Design review of a minibinder against a dioxygenase ferredoxin subunit

The target is the bifunctional 3-phenylpropionate/cinnamic acid dioxygenase ferredoxin subunit from a Deltaproteobacteria bacterium.

Target sequence: MLIKACRTDQLKPGEALRLNMTPPVAVYRLNDGYYATEDTCTHAQASLAAGDIDLEECTVECPYHASLFDIRTGHVLSLPASRPLKTYPVKVVDNEVFVEVS

Starting binder sequence: MSKKEKKKLRKKLLKKAKKKYPDVPDIIHITIVRYSVRYENEENIDSYIEIMKKGFNIEEHKELLEYVEKLLN

Predicted starting complex, target first:
């Protein structure tokens, strides 16, 4: 199932948005494309779409306790989070960004 | 200190920490280095310290933390 997240011009490199669904999904624009993960930090109820993105390292830092995640893989790079993020395939069709859910 | 300067400092510290404590997992090295550098330059540093201490058991890694903080001084 594909869910439309945004158009390509609505998200600049280094920006993210939160898809309000259950569970919520974060969509990120990096220099090499778009990525999607669980929006909720695996340590606390924090939105990763509101986190600090490092474009060079392709990471997002959780705004609550600074857990660091690899955006592309969902891997935890720094504590306190210990469980990786679920990731979702992203497709771009005709300048529209879609997240593939299940 | 700027985000770019902090990032450069963290990379330098990470290289030294991994060399000194090669058996410590990367996730721990990265956590300690980010805690130490972020710590030094936040306006509300005491509140940030308490948040980070609640977020992971820093006492389990006291030796590494002390080494990294020594390098900052």
């Amino acid at each position: 199932m594909l869910i439309k997240a945004c158009r390509t011009d609505q998200l600049k490199p280094g920006e993210a948005l939160r898809l309000n669904m259950t569970p919520p999904v974060a969509v990120y624009r990096l220099n090499d494309g778009y990525y999607a993960t669980e929006d909720t930090c695996t340590h606390a109820q924090a939105s990763l779409a509101a986190g600090d993105i490092d474009l060079e390292e392709c990471t997002v830092e959780c705004p609550y306790h600074a857990s660091l995640f690899d955006i592309r893989t969902g891997h935890v790079l720094s504590l306190p989070a210990s469980r990786p993020l679920k990731t979702y395939p992203v497709k771009v069709v005709d300048n529209e960004v879609f997240v593939e859910v299940s | 200190m700027s985000k770019k300067e902090k990032k450069k400092l963290r990379k330098k510290l990470l290289k030294k920490a991994k060399k000194k404590y090669p058996d410590v997992p990367d996730i721990i090295h990265i956590t300690i280095v980010r805690y130490s550098v972020r710590y030094e330059n936040e306006e509300n540093i005491d509140s940030y310290i308490e948040i980070m201490k609640k977020g992971f058991n820093i006492e389990e890694h006291k030796e590494l933390l002390e080494y990294v903080e020594k390098l900052l001084n």

All structures and effects described here are computed by a predictive model, and real binding may differ.

The first design makes the change p.Lys7Arg in the binder's first helix, where lysine forms salt bridges with target Asp54 and Glu56 and rests against Glu57. The predicted effect is neutral, so the starting binder remains the template. Arginine keeps the salt bridges, while binder Lys11 loses its own. Either positive side chain seems to suit this acidic patch.

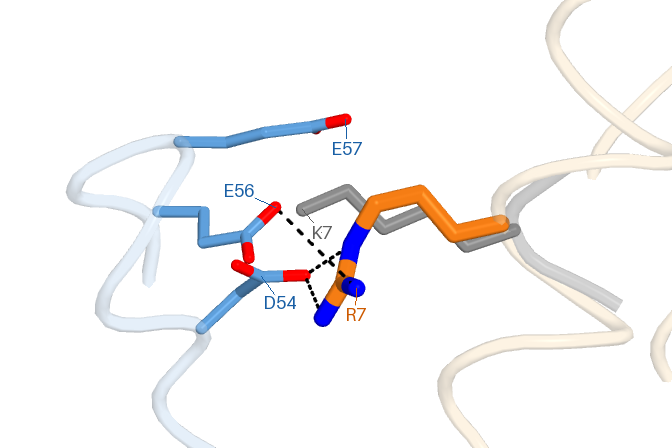
The change p.Lys7Arg beside target Asp54, Glu56 and Glu57, with the old side chain gray, the new one orange and target residues blue. Only one of the repeated predictions is pictured each time, with dashes for its possible hydrogen bonds; only those that persist from model to model count as bonds in the text.

In the second helix, p.Ile27Leu replaces a side chain lying along target Val76, Leu77, Ser78 and Leu79. Affinity is expected to stay about the same, and the template keeps isoleucine. Leucine covers the same stretch, suggesting that this largely nonpolar surface accepts either shape at this size.

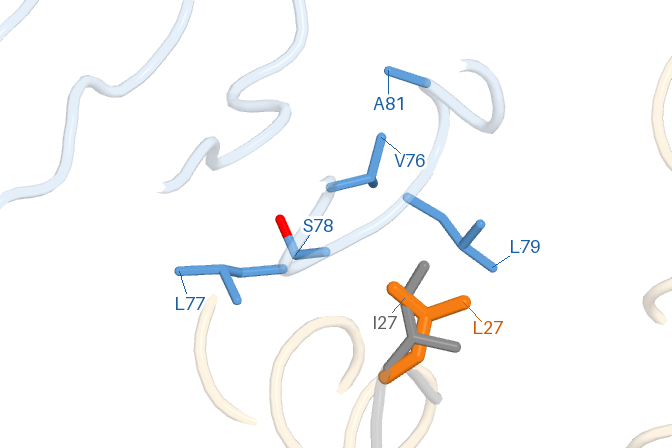
The change p.Ile27Leu with target Val76, Leu77, Ser78, Leu79 and Ala81.

Next come p.Lys3Ala and p.Arg38Gln, at residues that form salt bridges with target Asp52 and Glu61, respectively. The pair is expected to reduce affinity and is dropped. The model cannot place this binder reliably, so its contacts are unknown. Removing positive charges that face an acidic surface is a plausible cause, though their separate costs cannot be told.

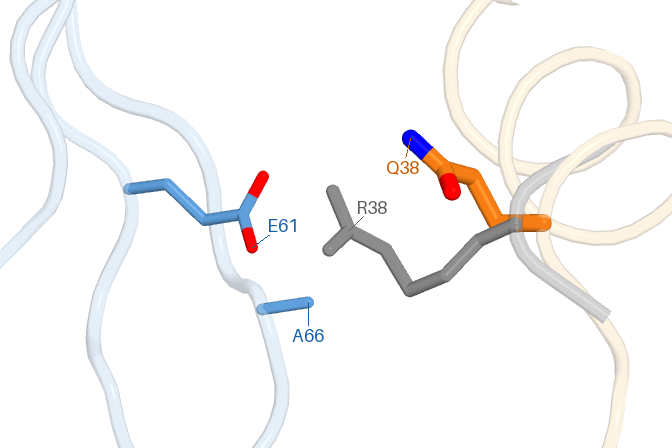
The change p.Arg38Gln near target Glu61 and Ala66.

The change p.Ile30Val shortens a second-helix residue that only grazes target Leu68, Leu77 and Ser78. It is expected to enhance affinity, and this design becomes the template. Valine brushes the same residues just as lightly, so the contacts do not explain the gain. A smaller side chain may let the helix settle more comfortably.

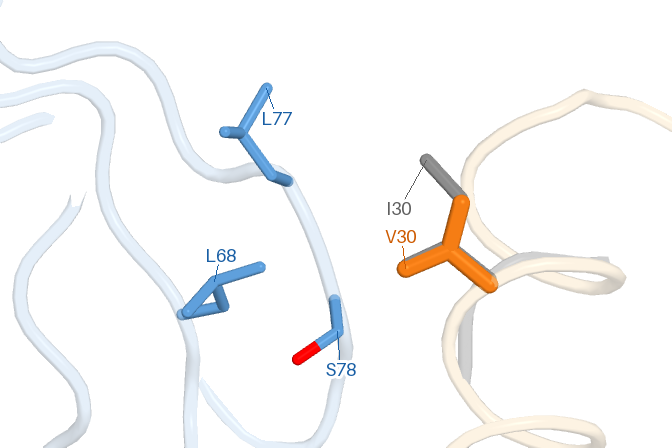
The change p.Ile30Val beside target Leu68, Leu77 and Ser78.

Another design combines p.Ile27Phe with p.Arg34Tyr. Ile27 lies on the target stretch from Val76 to Leu79, while Arg34 pairs with target Glu61 and leans on Leu68. The predicted effect is strongly negative, and neither change is kept. No dependable complex emerges. The aromatic rings may be too bulky for this face of the helix, and the loss of charge could also contribute.

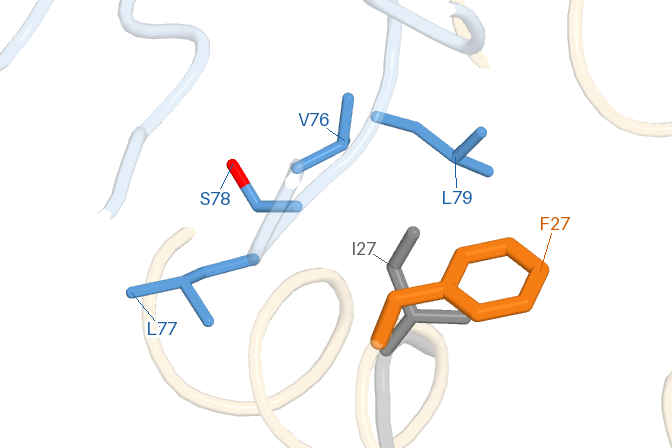
The change p.Ile27Phe against target Val76, Leu77, Ser78 and Leu79.

With p.Arg38His and p.Phe56Ile, the design alters a salt-bridge partner of target Glu61 and a loop residue resting on target Leu79. This is expected to hurt greatly, so the template stands. The binder's position becomes uncertain. Histidine is shorter than arginine and mostly uncharged, which probably makes it a poor partner for Glu61, but the loop change may share the blame.

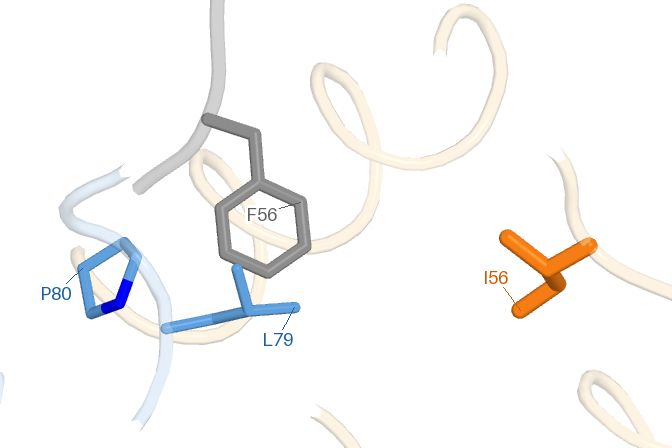
The change p.Phe56Ile near target Leu79 and Pro80, with the variant overlaid on the template's pose.

The changes p.Arg34Ser and p.Tyr35Val affect neighbors in the second helix. Arg34 contacts target Glu61 and Leu68, and Tyr35 hydrogen-bonds to the backbone of target His65. A large reduction in affinity is expected, and both are discarded. The model finds no convincing arrangement of the chains. Serine and valine are probably too short to replace these contacts, and both favor helices less.

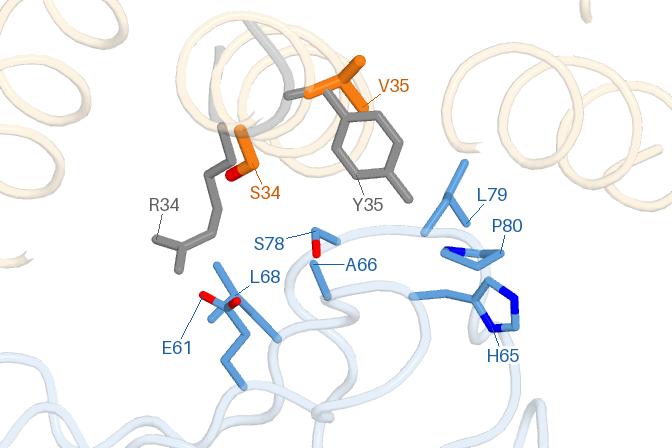
The changes p.Arg34Ser and p.Tyr35Val with target Glu61, His65, Ala66, Leu68 and Ser78 to Pro80.

The following design carries p.Lys3Tyr and p.Glu60Tyr. Lys3 pairs with target Asp52, whereas Glu60, in the fourth helix, has no lasting contact with the target. The predicted effect is negative, leaving the template as it is. Tyr3 hydrogen-bonds to target Asp54 instead, and Tyr60 stays out of contact. Trading a salt bridge for a neutral hydrogen bond may be the cost, although an indirect effect of Tyr60 is possible.

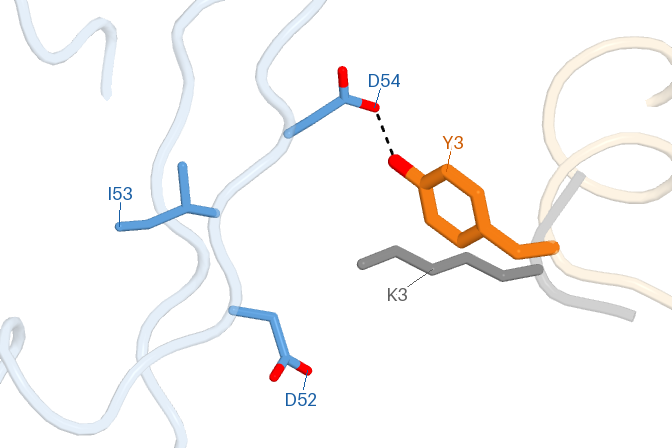
The change p.Lys3Tyr beside target Asp52, Ile53 and Asp54.

Three changes arrive together in p.Ile27Asn, p.Arg34Met and p.His61Leu. Ile27 covers target Val76 to Leu79, Arg34 reaches target Glu61 and Leu68, and binder His61 makes no stable contact. They are expected to hurt substantially, and none is carried forward. The predicted placement is too doubtful to yield contacts. Asparagine puts a polar group on a greasy patch, and methionine offers Glu61 no hydrogen-bond donor, so either could be responsible.

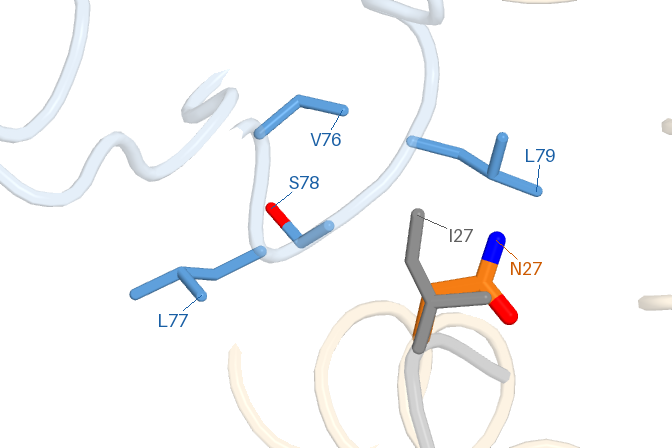
The change p.Ile27Asn against target Val76, Leu77, Ser78 and Leu79.

The pair p.Val30Asn and p.Phe56Lys replaces a valine that skims target Leu68, Leu77 and Ser78 and a phenylalanine that lies on target Leu79. This design is expected to reduce affinity and is set aside. Asn30 gains a hydrogen bond to the backbone of target Leu77, while Lys56 makes no lasting contact. The new bond may not repay the cost of moving an amide out of water beside leucines, but the two changes are not separated here.

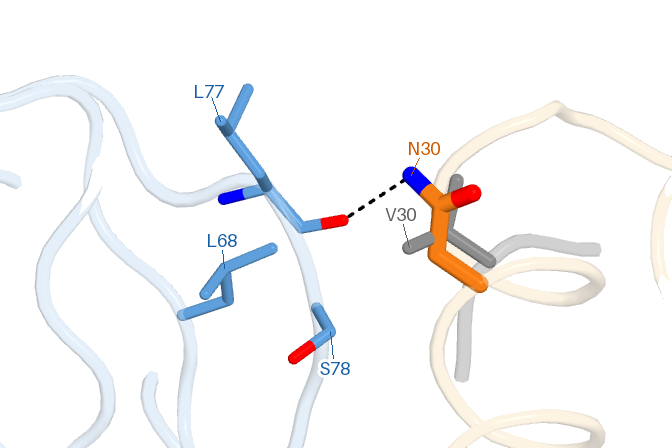
The change p.Val30Asn beside target Leu68, Leu77 and Ser78.

Tyrosines enter through p.Lys7Tyr, p.Ile27Tyr and p.Thr31Tyr. Lys7 pairs with target Asp54 and Glu56, Ile27 lies along target Val76 to Leu79, and Thr31 both touches target Leu79 and hydrogen-bonds to its backbone. The predicted effect is strongly negative, and the template is retained. No trustworthy binding mode is found. Large rings on successive helical turns could crowd Leu79, while position 7 also loses its charge.

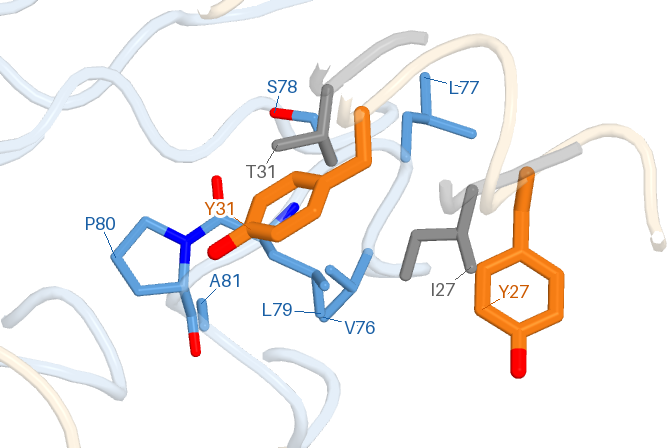
The changes p.Ile27Tyr and p.Thr31Tyr along target Val76 to Ala81, with the variant superimposed on the template's pose.

The next design introduces p.Glu40Lys in a loop and p.Leu65Ala in the fourth helix, where neither original residue holds a contact with the target. Together they are expected to help, and both enter the template. The new residues are also out of contact, so the interface offers no direct explanation. Extra positive charge may complement the acidic target, or alanine may let the fourth helix sit differently.

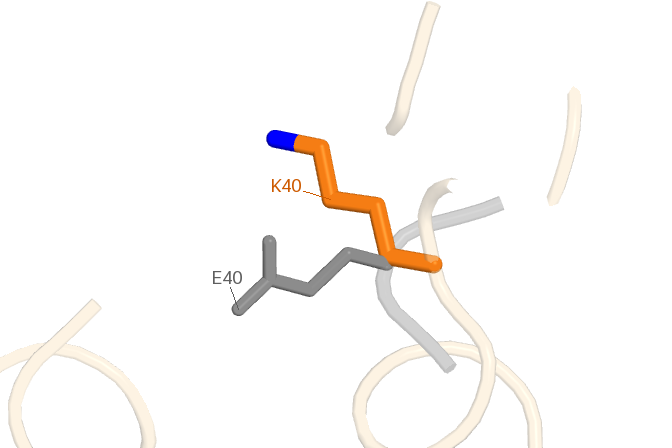
The change p.Glu40Lys, with no target residue close enough to be drawn.

Now p.Lys7Arg and p.Phe56Lys are tried together. In this template Lys7 pairs with target Asp54 and Glu56, and Phe56 only brushes target Leu79. The predicted effect is positive, making this the new template. Arg7 keeps the salt bridges and lies against target Glu56 and Glu57, while Lys56 has no stable contact. Binder Arg10 now pairs with target Asp54 and binder Ile58 meets target Ser82, although Lys11 loses its salt bridge and Tyr35 its hydrogen bond. Arg7 alone made little difference earlier, so the gain may come from Lys56 or from the combination. The result also points to Asn30 as the likelier liability when Lys56 first appeared.

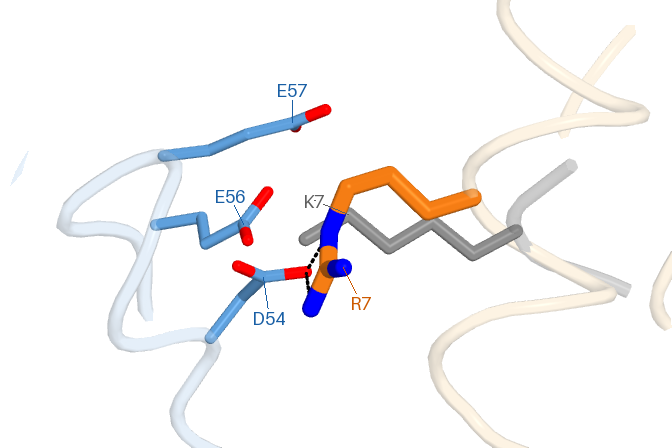
The change p.Lys7Arg beside target Asp54, Glu56 and Glu57.

A further design makes p.Arg7Lys, p.Arg34Gln and p.Glu69Leu. Arg7 pairs with target Asp54 and Glu56, Arg34 contacts target Glu61 and Leu68, and Glu69 in the fourth helix scarcely reaches target His65. The set is expected to enhance affinity, and all three changes join the template. Lys7 preserves the salt bridges. Gln34 hydrogen-bonds to target Glu61 and the backbone of Ala66 while still resting on Leu68, and Leu69 settles against target His65. Binder Arg10 switches from target Asp54 to Glu61, perhaps supplying the charge that Arg34 provided. Position 34 therefore need not be positive in this setting, though no single change can take the credit.

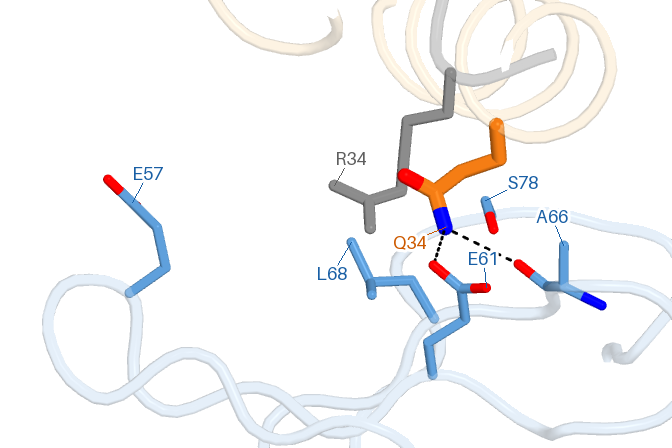
The change p.Arg34Gln among target Glu57, Glu61, Ala66, Leu68 and Ser78.

The changes p.Gln34Arg, p.Tyr35Arg and p.Leu69Glu follow. Gln34 contacts target Glu61, Ala66 and Leu68, Tyr35 now lies against target Pro80, and Leu69 touches target His65. Predicted affinity falls sharply, and the template stays. Arg34 restores its salt bridge, Arg35 hydrogen-bonds to the backbone at target His65 and Leu79, and Glu69 has no lasting contact. Binder Arg10 lets go of target Glu61, and Arg38 loses a bond to the backbone of target Cys62. Since earlier templates tolerated Arg34 and Glu69, losing the tyrosine ring on Pro80 is a likely contributor, on top of undoing recent changes.

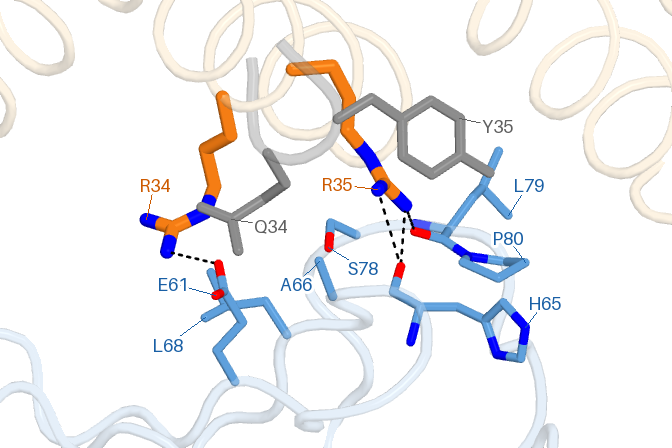
The changes p.Gln34Arg and p.Tyr35Arg with target Glu61, His65, Ala66, Leu68 and Ser78 to Pro80.

The pair p.Ile27Glu and p.Ile58Val alters one isoleucine resting on target Ser78 and Leu79 and another, in the fourth helix, that just reaches target Leu79. This is expected to hurt, and neither change is adopted. Glu27 touches only Leu79, Val58 falls out of contact, and binder Lys62 moves its hydrogen bond from the backbone of target Pro80 to Ser82. A carboxylate probably suits this nonpolar patch poorly, and the shorter valine may add to the loss.

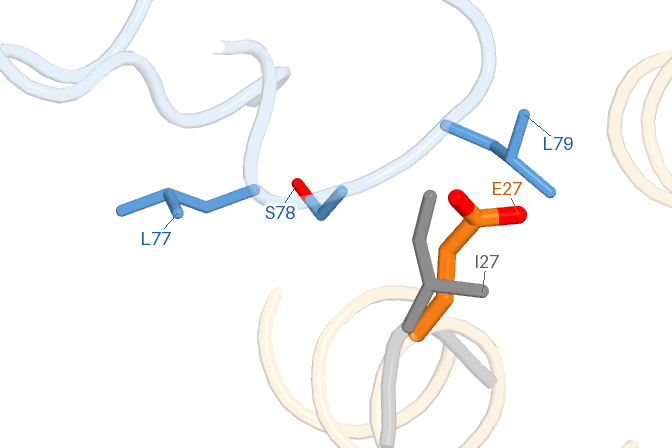
The change p.Ile27Glu beside target Leu77, Ser78 and Leu79.

The best design overall is the template formed by p.Arg7Lys, p.Arg34Gln and p.Glu69Leu. Relative to the start it carries p.Ile30Val, p.Arg34Gln, p.Glu40Lys, p.Phe56Lys, p.Leu65Ala and p.Glu69Leu. Its interface is modelled with confidence, and it is expected to bind far better than the starting binder.

Final binder sequence: MSKKEKKKLRKKLLKKAKKKYPDVPDIIHVTIVQYSVRYKNEENIDSYIEIMKKGKNIEEHKELAEYVLKLLN

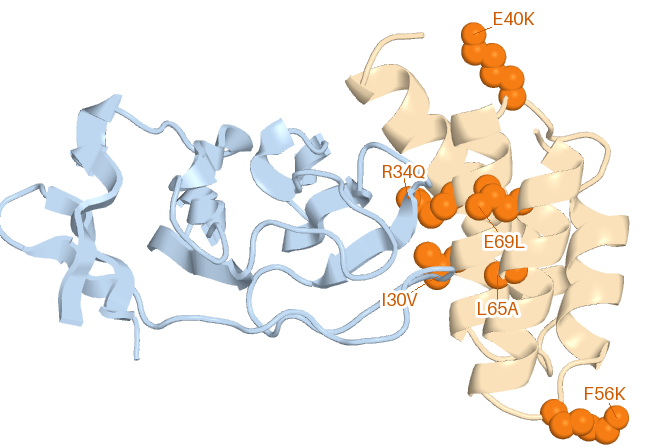
The whole final complex, with the target pale blue, the binder pale orange and side chains that differ from the start as orange spheres.

The predictions favor positive side chains at binder positions 3, 7, 10 and 11, facing target Asp52, Asp54, Glu56 and Glu61, with lysine or arginine acceptable at 7. Along target Ser78 and Leu79 they favor modest side chains: isoleucine or leucine at 27, valine at 30, and threonine at 31 for its backbone hydrogen bond. Position 34 suits a long hydrogen-bond donor, with glutamine in the best design. Binder Tyr35 covers target Pro80, and Arg38 pairs with target Glu61 while bonding to the backbone from Cys62 to Tyr64, where binder Tyr39 also attaches. From the fourth helix, Ala65 and Leu69 offer nonpolar contact to target Leu79 and His65, while Lys62 and Glu66 hydrogen-bond to the target's Pro80 backbone and His43.

The predictions disfavor aromatic bulk at 27 and 31, polar residues at 27 and 30, serine, methionine or tyrosine at 34, and replacing Lys3, Tyr35 or Arg38. These cautions all come from combined changes, so each is less certain than the overall pattern of charge complementarity beside compact nonpolar contact.